# Reviewing changes to an antibody Fv against Georgenia glutaredoxin

An arginine on one helix of Georgenia glutaredoxin is the landmark of this site, where both chains of the starting antibody Fv meet. Every structure and verdict on binding below comes from prediction, and none has been measured.

Target sequence: MTTRITIVTTPVCHFQEEVRQTLDALARDYPLEVREVALDSREGHALVNAHRPAMMPLVLVDDVYLSEGPLARRSLEGLLLARHEAVPAGR

Starting Fv: VH: EVQLVESGGGLVQPGRSLTLSCGASGFTFSKYDMHWVRQAPGKGLEWVSGIDSDGEDTGYADSVKGRFIISRDNAKNSLYLHMRSLTAEDTALYYCAKDLDGHFYIRLRLDYWGQGTLVTVSS VL: QSVLTQPPSVSAAPGQKVAISCSGSTSNILWMLVSWYQQFPGTAPKLLLYDNNKRASGIPDRFSGSKSGTSATLGITGLQTGDEAVYFCSTWDVTLDTGLFGGGTKLTVL

In silico complex, binder last:
């Protein structure tokens, strides 16, 4: 039910704040658990080594790679809607 | 009866621009998301672009990003695809398709399709 | 190659059943919802199934859908010669931020 989001962050990145805002907005409407991991940490370094993103932030859903750099809200919201199996729209 | 009628296809030279139109009738156009899907001769289907019911959210396949612009005019019950910098890879039959969803086109539930308009990009 | 992989062709006799697979990945088939389309030569595609296993209006219950992990399956029972067509799976990919169609599977009823 609750979707776990991990965001690996750096001190200075324009995309990062926009991604944070997107995750905050979605957390108001969907059961999300968002945790931030600093790149300059043991876990952050391990995640970057495993996924080798070319851009930051790195975003994982349930420990699986989702995106790097900009995050498309519509795609993440689509994933969240699919998990909750809403009543079919357009009735 | 739901009807979608595409037009504006034709033969164009590489590097040129073309605008496709789709006229809709038989349903409340402004309530539904819309899509363009293309099919090269003898090939499969390729999603090109989608637009939500009020026109505020749009999406594009990587192959057309930066070159194509989807738009709609709900007062005219019309969907458009503005295509720039065309290449031979864009040669296809272009379908206008209606989504079941009026808010979230990425569910990709295309319940009605037009018959398509052919775009041929050739020297 | 399509991101969503389907066998190029399948065949069976009238009255039999077939399954058409669609293999994808976590960012598409596992996480998102799958639709299936039928296309006869010279015509537009027609929606058969959506939301993994829901039949579109007017589609008989001999058409069914299922999903397991990163693979989806269209099942057709009681095959008829009128079922000869190309079948496409479709879903959204959240990592690529794009709609996807499989390459299509041509069904021959012999």
């Amino acid at each position: 039910m609750t979707t776990r989001i991990t965001i690996v962050t750096t001190p200075v990145c324009h995309f990062q704040e926009e991604v944070r805002q997107t995750l905050d907005a979605l957390a108001r409407d969907y059961p999300l658990e968002v945790r931030e991991v600093a790149l300059d940490s043991r876990e952050g370094h391990a995640l970057v080594n495993a996924h080798r993103p070319a851009m930051m932030p790195l975003v994982l859903v349930d420990d699986v790679y989702l995106s790097e750099g900009p995050l498309a809200r519509r795609s993440l919201e689509g994933l969240l809607l699919a998990r909750h199996e809403a009543v079919p729209a357009g009735r | 009866e739901v009807q979608l009628v595409e037009s504006g296809g034709g033969l164009v030279q590489p590097g040129r621009s073309l605008t496709l139109s789709c006229g809709a009738s038989g349903f409340t156009f402004s309530k539904y998301d819309m899509h363009w899907v293309r099919q090269a001769p003898g090939k499969g289907l390729e999603w090109v672009s989608g637009i939500d019911s009020d026109g505020e959210d749009t999406g594009y396949a990587d192959s057309v990003k930066g070159r194509f612009i989807i738009s709609r005019d709900n007062a005219k019950n019309s969907l458009y695809l503005h295509m720039r910098s065309l290449t031979a890879e864009d040669t296809a039959l272009y379908y206008c398709a209606k989504d079941l969803d009026g808010h979230f086109y990425i569910r990709l539930r295309l319940d009605y399709w037009g018959q398509g308009t052919l775009v041929t990009v050739s020297s | 190659q399509s991101v969503l992989t389907q066998p190029p062709s399948v065949s069976a006799a009238p009255g039999q059943k077939v399954a058409i697979s669609c293999s994808g990945s976590t960012s598409n088939i596992l996480w998102m919802l799958v639709s299936w389309y039928q296309q006869f030569p010279g015509t537009a595609p027609k929606l058969l199934l959506y939301d993994n296993n829901k039949r579109a209006s007017g589609i008989p219950d001999r058409f069914s859908g299922s999903k397991s992990g990163t693979s989806a399956t269209l099942g057709i029972t009681g095959l008829q010669t009128g079922d000869e067509a190309v079948y496409f799976c479709s879903t959204w990919d959240v990592t690529l931020d794009t709609g996807l169609f499989g390459g299509g599977t041509k069904l021959t009823v012999l």

Residues are numbered sequentially along each chain, without an antibody numbering scheme. Binder residues are marked heavy or light, and all others belong to the target.

The arginine is Arg74. In the starting model it forms salt bridges with heavy Asp57 and light Asp97, and hydrogen bonds with heavy Tyr105 and the backbone of heavy Thr58. Heavy Phe104 and heavy Ile106 pack against it and nearby helix residues. The light chain hydrogen bonds to Ser75 and covers a hydrophobic patch formed by Val61, Val64, Leu66 and Leu79. Farther along the helix lie Ala82 and the acidic Glu85.

Each mutant is built on the incumbent, the best design so far, and compared with it.

## Light Met32Val and light Asp97Ser

For light Met32Val with light Asp97Ser, the predicted verdict on binding is strongly unfavorable. In the incumbent, light Met32 in CDR-L1 lies against Gly78 and Leu79. Light Asp97 in CDR-L3 touches Ala72, pairs with Arg74 and hydrogen bonds to Ser75.

The mutant cannot be placed reliably on the target, so its contacts are unknown. Valine has less reach than methionine and serine cannot form a salt bridge, so either change could be responsible. Both are dropped.

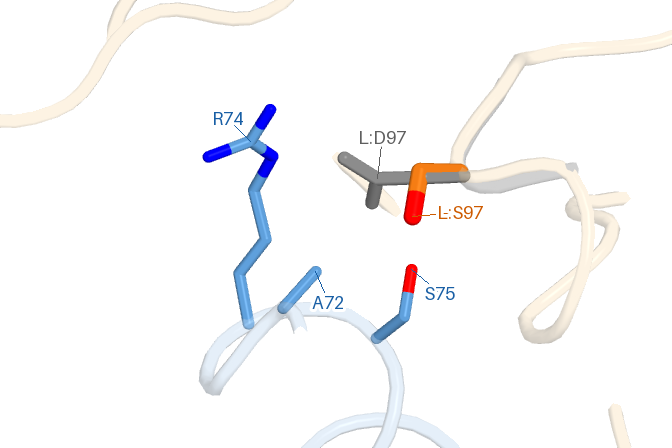
Light Asp97Ser overlaid on the incumbent's pose near Ala72, Arg74 and Ser75, with the old side chain gray, the new one orange and target residues blue. Throughout, dashed lines are the polar contacts of just the one model drawn; only those that persist from model to model count as bonds in the text.

## Heavy Asp57Trp

The computed binding call for heavy Asp57Trp is essentially no change. This CDR-H2 position trades its salt bridge to Arg74 for packing against the same residue, and light Asp97 loses its bridge too. An indole ring is a good partner for arginine, which may offset the lost charge pairing. The incumbent stays.

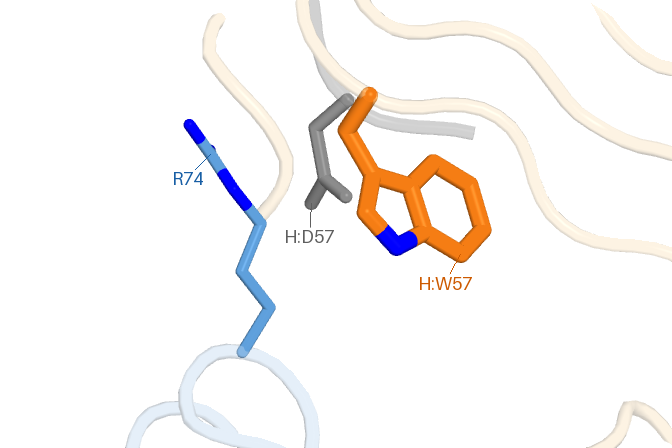
Heavy Asp57Trp beside Arg74.

## Light Leu33Glu and light Val94Lys

Against the incumbent, the mutant with light Leu33Glu and light Val94Lys is predicted to bind more weakly. Light Leu33 in CDR-L1 normally rests on Ala82, while light Val94 in CDR-L3 sits among Leu66, Ser75 and Leu79.

No dependable pose emerges for the mutant. Both changes put a charge where a nonpolar side chain was packed, which probably costs water contacts that the surface cannot replace. Neither is kept.

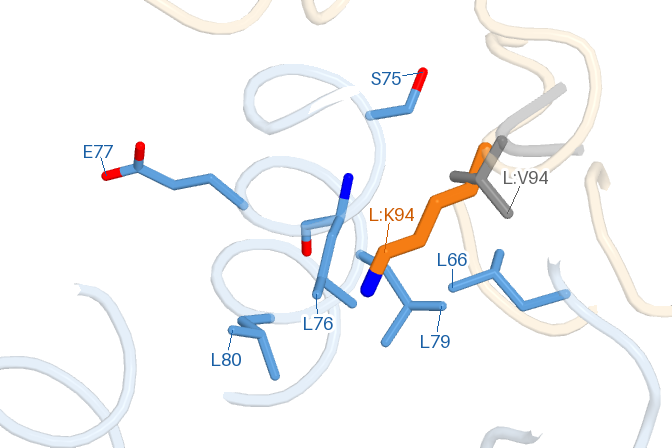
Light Val94Lys overlaid on the incumbent's pose, with Leu66, Ser75 and Leu79 among the target residues drawn.

## Heavy Leu100Tyr

The model estimates that heavy Leu100Tyr leaves binding about where it was. Neither side chain at this CDR-H3 position makes lasting contact with the target, so the added ring has no evident partner. Elsewhere, light Thr26 slips off Val64. Leucine is retained.

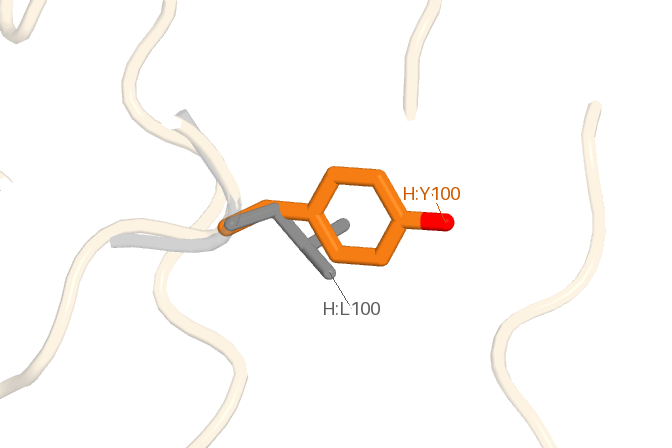
Heavy Leu100Tyr, with no target residue near enough to be drawn.

## Heavy Ile106Val and heavy Leu110Phe

Together, heavy Ile106Val and heavy Leu110Phe raise the predicted affinity. Both lie in CDR-H3. The isoleucine packs against Arg74 and Gly78, whereas the smaller valine keeps only Arg74. Heavy position 110 has no persistent target contact before or after.

The contacts do not explain the gain. The loop may settle better, but credit cannot be divided between the changes. This mutant becomes the incumbent.

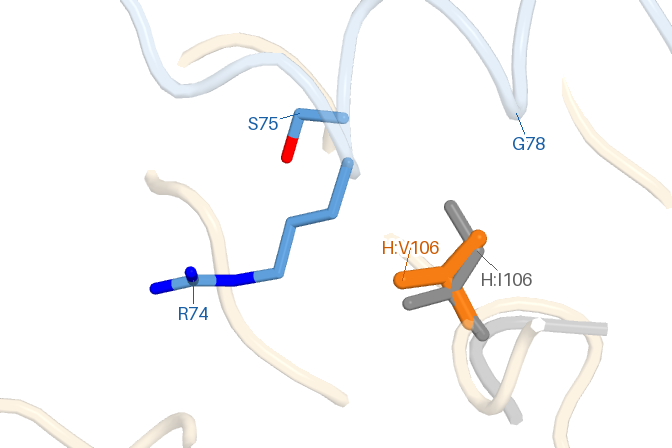
Heavy Ile106Val near Arg74, Ser75 and Gly78.

## Heavy Tyr105Trp

Heavy Tyr105Trp is predicted to help binding. In the current incumbent, this CDR-H3 tyrosine no longer holds its original hydrogen bond or any other stable target contact. Tryptophan packs against Arg74, while neighboring heavy Phe104 lets go of it.

The broader ring probably covers the arginine better, a pairing that can draw on cation–π attraction. The change is carried forward.

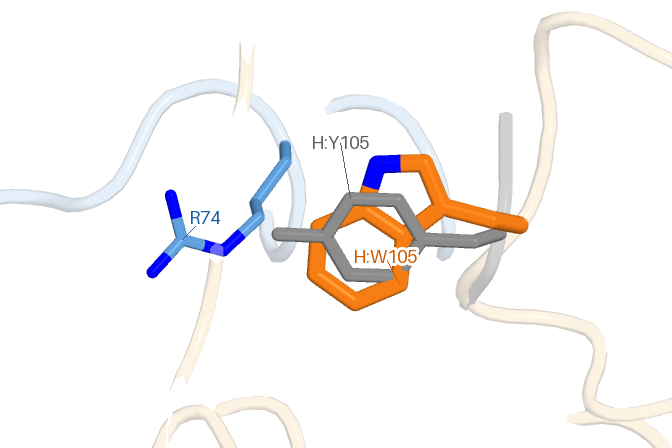
Heavy Tyr105Trp beside Arg74.

## Heavy Asp57Glu and light Leu33Glu

With heavy Asp57Glu and light Leu33Glu, the computed verdict is sharply unfavorable. Heavy Glu57 keeps the salt bridge to Arg74 and adds packing, and light Glu33 still touches Ala82. However, light Val94 loses Leu79, and light Asp97 loses its hydrogen bond to Ser75.

Light Glu33 is a plausible cause, since it brings another acid toward Glu85, which already has light Asp51 close by. It appears in an earlier weaker mutant too, but never alone, so the longer heavy side chain could share the blame. The incumbent stands.

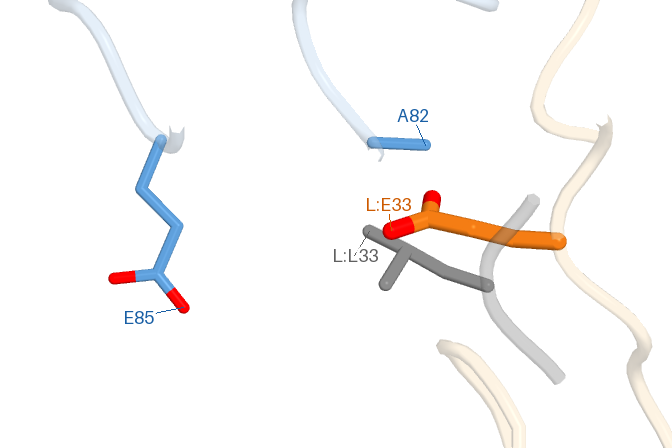
Light Leu33Glu near Ala82 and Glu85.

## Heavy Phe104His and light Thr26Ile

The predicted call for heavy Phe104His with light Thr26Ile is a gain. In CDR-H3, the incumbent's phenylalanine packs only on Leu81, and histidine touches both Leu81 and Glu77. In CDR-L1, isoleucine takes over threonine's contact with Val64.

A polar ring may suit the boundary between an acid and a leucine, and isoleucine offers the valine more nonpolar surface. Either could account for the gain, and both join the incumbent.

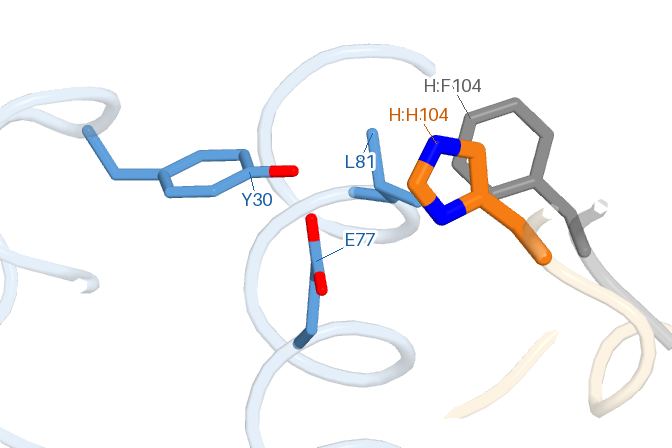
Heavy Phe104His with Tyr30, Glu77 and Leu81.

## Heavy His103Arg and light Leu33Tyr

The mutant carrying heavy His103Arg and light Leu33Tyr is expected to bind about as well as the incumbent. Heavy position 103 in CDR-H3 makes no regular target contact with either side chain. Light Tyr33 keeps the packing on Ala82 and adds a hydrogen bond to Glu85.

Light Asp51 is no longer close to Glu85, and light Thr95 gains packing on Tyr65, but light Trp31 loses its contact with Leu66. These shifts may cancel. Neither change is adopted.

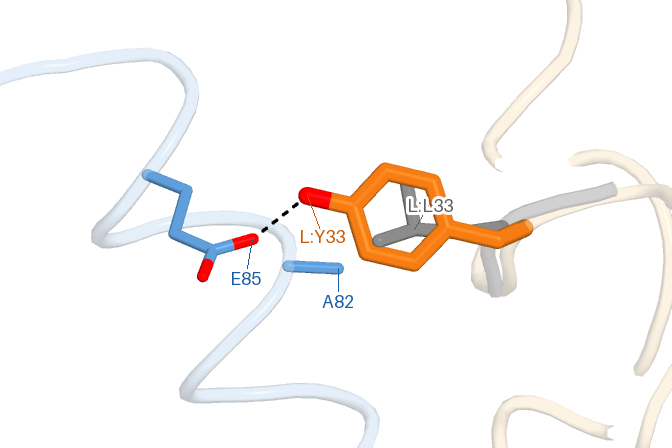
Light Leu33Tyr beside Ala82 and Glu85.

## Light Leu33Tyr alone

By itself, light Leu33Tyr makes little difference to modelled binding. The Ala82 packing, the Glu85 hydrogen bond and the surrounding shifts all recur, which ties them to the tyrosine and suggests heavy His103Arg contributes little. A surface hydrogen bond competes with water and may yield little net benefit. Light Leu33 stays.

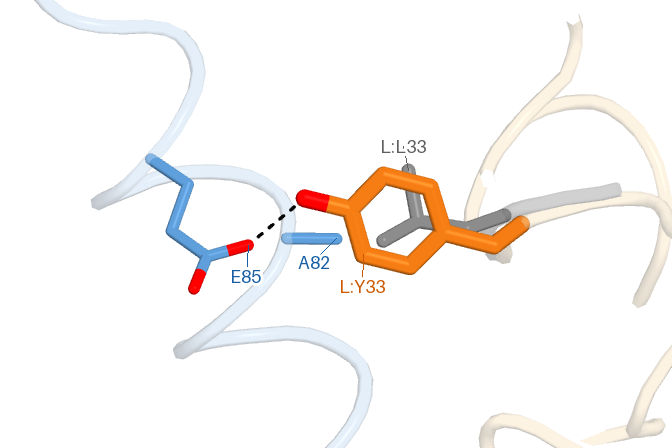
Light Leu33Tyr as a single change, with Ala82 and Glu85.

## Heavy Glu56Asp and light Leu33Tyr

Combining heavy Glu56Asp with light Leu33Tyr keeps predicted affinity roughly level. Neither acid at heavy position 56 in CDR-H2 engages the target consistently, and the tyrosine repeats its contacts with Ala82 and Glu85.

Light Thr95 again reaches Tyr65, and light Asp51 again clears Glu85. This time light Trp31 keeps Leu66 and heavy Arg107 packs on Leu81, yet no advantage follows, so a simple trade of contacts does not explain the tyrosine's neutrality. The incumbent is unchanged.

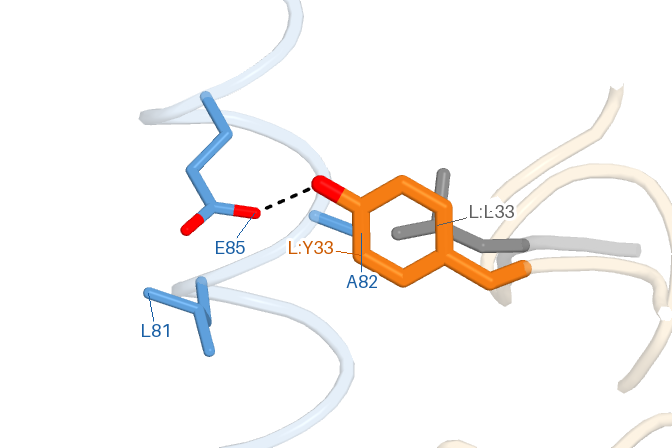
Light Leu33Tyr with Leu81, Ala82 and Glu85.

## Light Val94Phe and light Asp97Asn

Light Val94Phe with light Asp97Asn is predicted to hurt binding badly. Phenylalanine keeps valine's contacts with Leu66, Ser75 and Leu79 and adds a backbone hydrogen bond to Ser75. Asparagine keeps its own bond to Ser75 but loses the Arg74 salt bridge and the Ala72 packing.

Light Thr95 also loses its hydrogen bond to the Leu66 backbone. Heavy Arg107 reaching Leu81 and light Asp51 clearing Glu85 do not compensate. The bulky ring may displace CDR-L3, or the missing charge may matter, although the heavy Asp57Trp mutant tolerates losing that same bridge. Both changes are discarded.

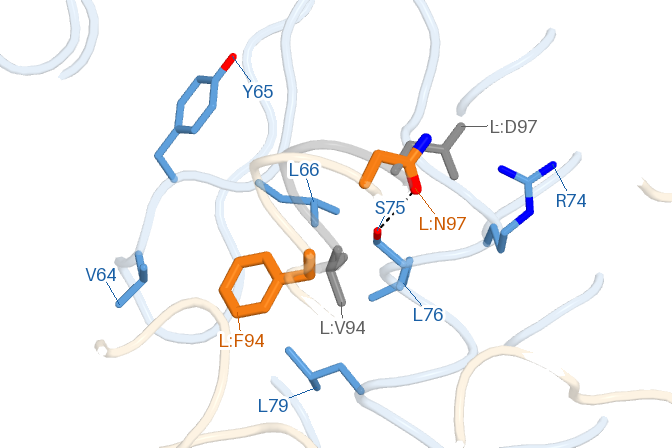
Light Val94Phe and light Asp97Asn, with Leu66, Arg74, Ser75 and Leu79 among the target residues drawn.

## Heavy Val106Ser and light Ile26Thr

Compared with the incumbent, the mutant with heavy Val106Ser and light Ile26Thr is computed to bind far more weakly. Serine replaces valine's packing on Arg74 with a hydrogen bond to that residue's backbone. The restored threonine only grazes Val64. Light Trp92 gains packing on Arg74, while light Trp31 loses Leu66.

Both changes replace hydrocarbon with a hydroxyl, so lost nonpolar packing is a likely explanation, though the share of each is unknown. The incumbent holds.

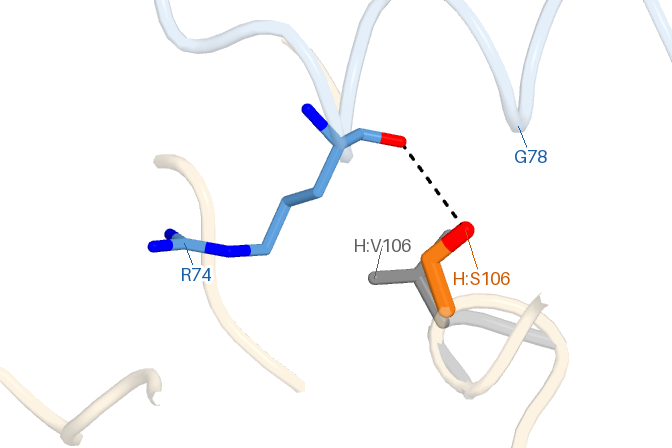
Heavy Val106Ser near Arg74 and Gly78.

## Heavy Arg107Thr and light Trp92Asn

The predicted verdict on heavy Arg107Thr with light Trp92Asn is strongly unfavorable. Heavy Arg107 in CDR-H3 only brushes Leu81, and threonine has no lasting contact. Light Trp92 in CDR-L3 both packs on Ser75 and hydrogen bonds to it, whereas asparagine scarcely reaches it. Heavy Asp57 gains packing on Arg74, and light Trp31 loses Leu66.

Removing the tryptophan looks like the larger disruption, but the arginine could also support its loop. Neither change is kept.

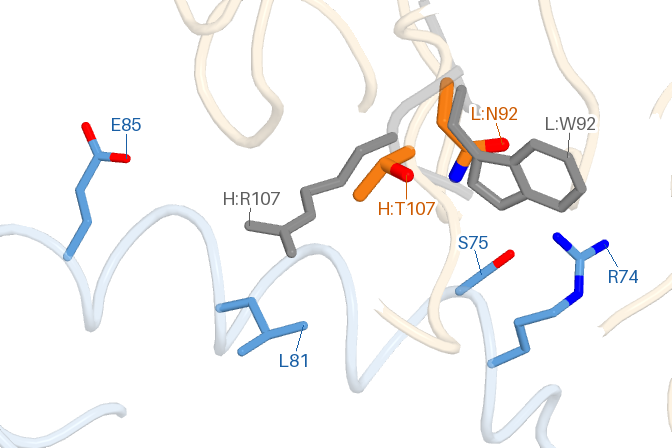
Light Trp92Asn and heavy Arg107Thr with Arg74, Ser75, Leu81 and Glu85.

## Heavy Asp57Trp and light Asp51Tyr

The modelled call for heavy Asp57Trp with light Asp51Tyr is a loss. In CDR-L2, tyrosine removes the like charge near Glu85 but makes only glancing contact with it. Light Thr95 gains packing on Tyr65.

Heavy Trp57 again swaps the salt bridge for packing on Arg74, but now heavy Thr58, Trp105 and Val106 all lose their hold on that arginine. The change is neutral on the starting design, so it may compete here with the tryptophan since added at heavy position 105. A cost from light Tyr51 cannot be excluded. The incumbent remains.

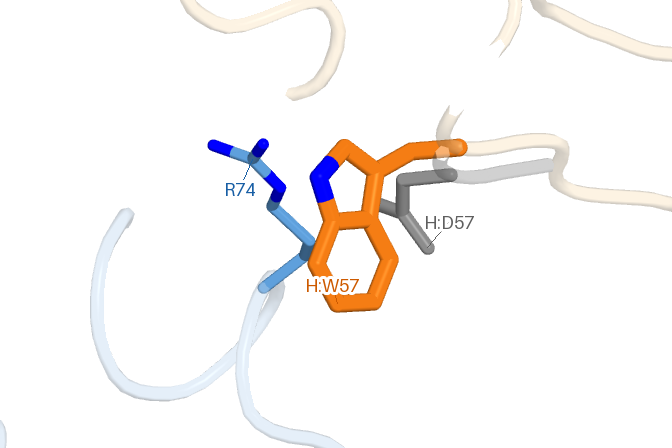
Heavy Asp57Trp against Arg74.

## The resulting design

The best design overall carries heavy Phe104His, Tyr105Trp, Ile106Val and Leu110Phe, plus light Thr26Ile. It is predicted to bind far better than the start, with moderate confidence in the modelled interface.

Final Fv: VH: EVQLVESGGGLVQPGRSLTLSCGASGFTFSKYDMHWVRQAPGKGLEWVSGIDSDGEDTGYADSVKGRFIISRDNAKNSLYLHMRSLTAEDTALYYCAKDLDGHHWVRLRFDYWGQGTLVTVSS VL: QSVLTQPPSVSAAPGQKVAISCSGSISNILWMLVSWYQQFPGTAPKLLLYDNNKRASGIPDRFSGSKSGTSATLGITGLQTGDEAVYFCSTWDVTLDTGLFGGGTKLTVL

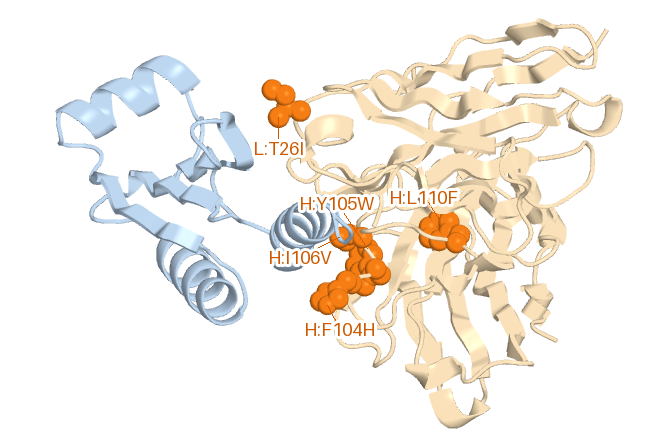
The whole final complex, with the target pale blue, the binder pale orange and side chains that differ from the start as orange spheres.

## What this target wants from a binder

Around Arg74, the predictions favor both charge pairing and packing. The best design uses aspartates at heavy 57 and light 97, the backbone of heavy Thr58, a small nonpolar side chain at heavy 106 and tryptophan at heavy 105. That tryptophan is the only improvement shown by a single change. Histidine at heavy 104 appears to suit the neighboring Glu77 and Leu81.

At Ser75, they favor keeping light Trp92 and light Asp97, with a compact valine at light 94 and light Thr95 bonded to the Leu66 backbone. The hydrophobic patch and adjoining helix are best served by nonpolar side chains: light Ile26, Trp31 and Met32. Light 33 accepts leucine or tyrosine over Ala82.

The predictions argue against an acid at light 33, charge or bulk at light 94, small polar replacements at light 92, light 97 or heavy 106, and a second heavy-chain tryptophan crowding Arg74. Each warning rests on paired changes and is therefore provisional. The changes tried at heavy 56, 100 and 103 bring no predicted benefit, and neither does a new hydrogen bond to Glu85.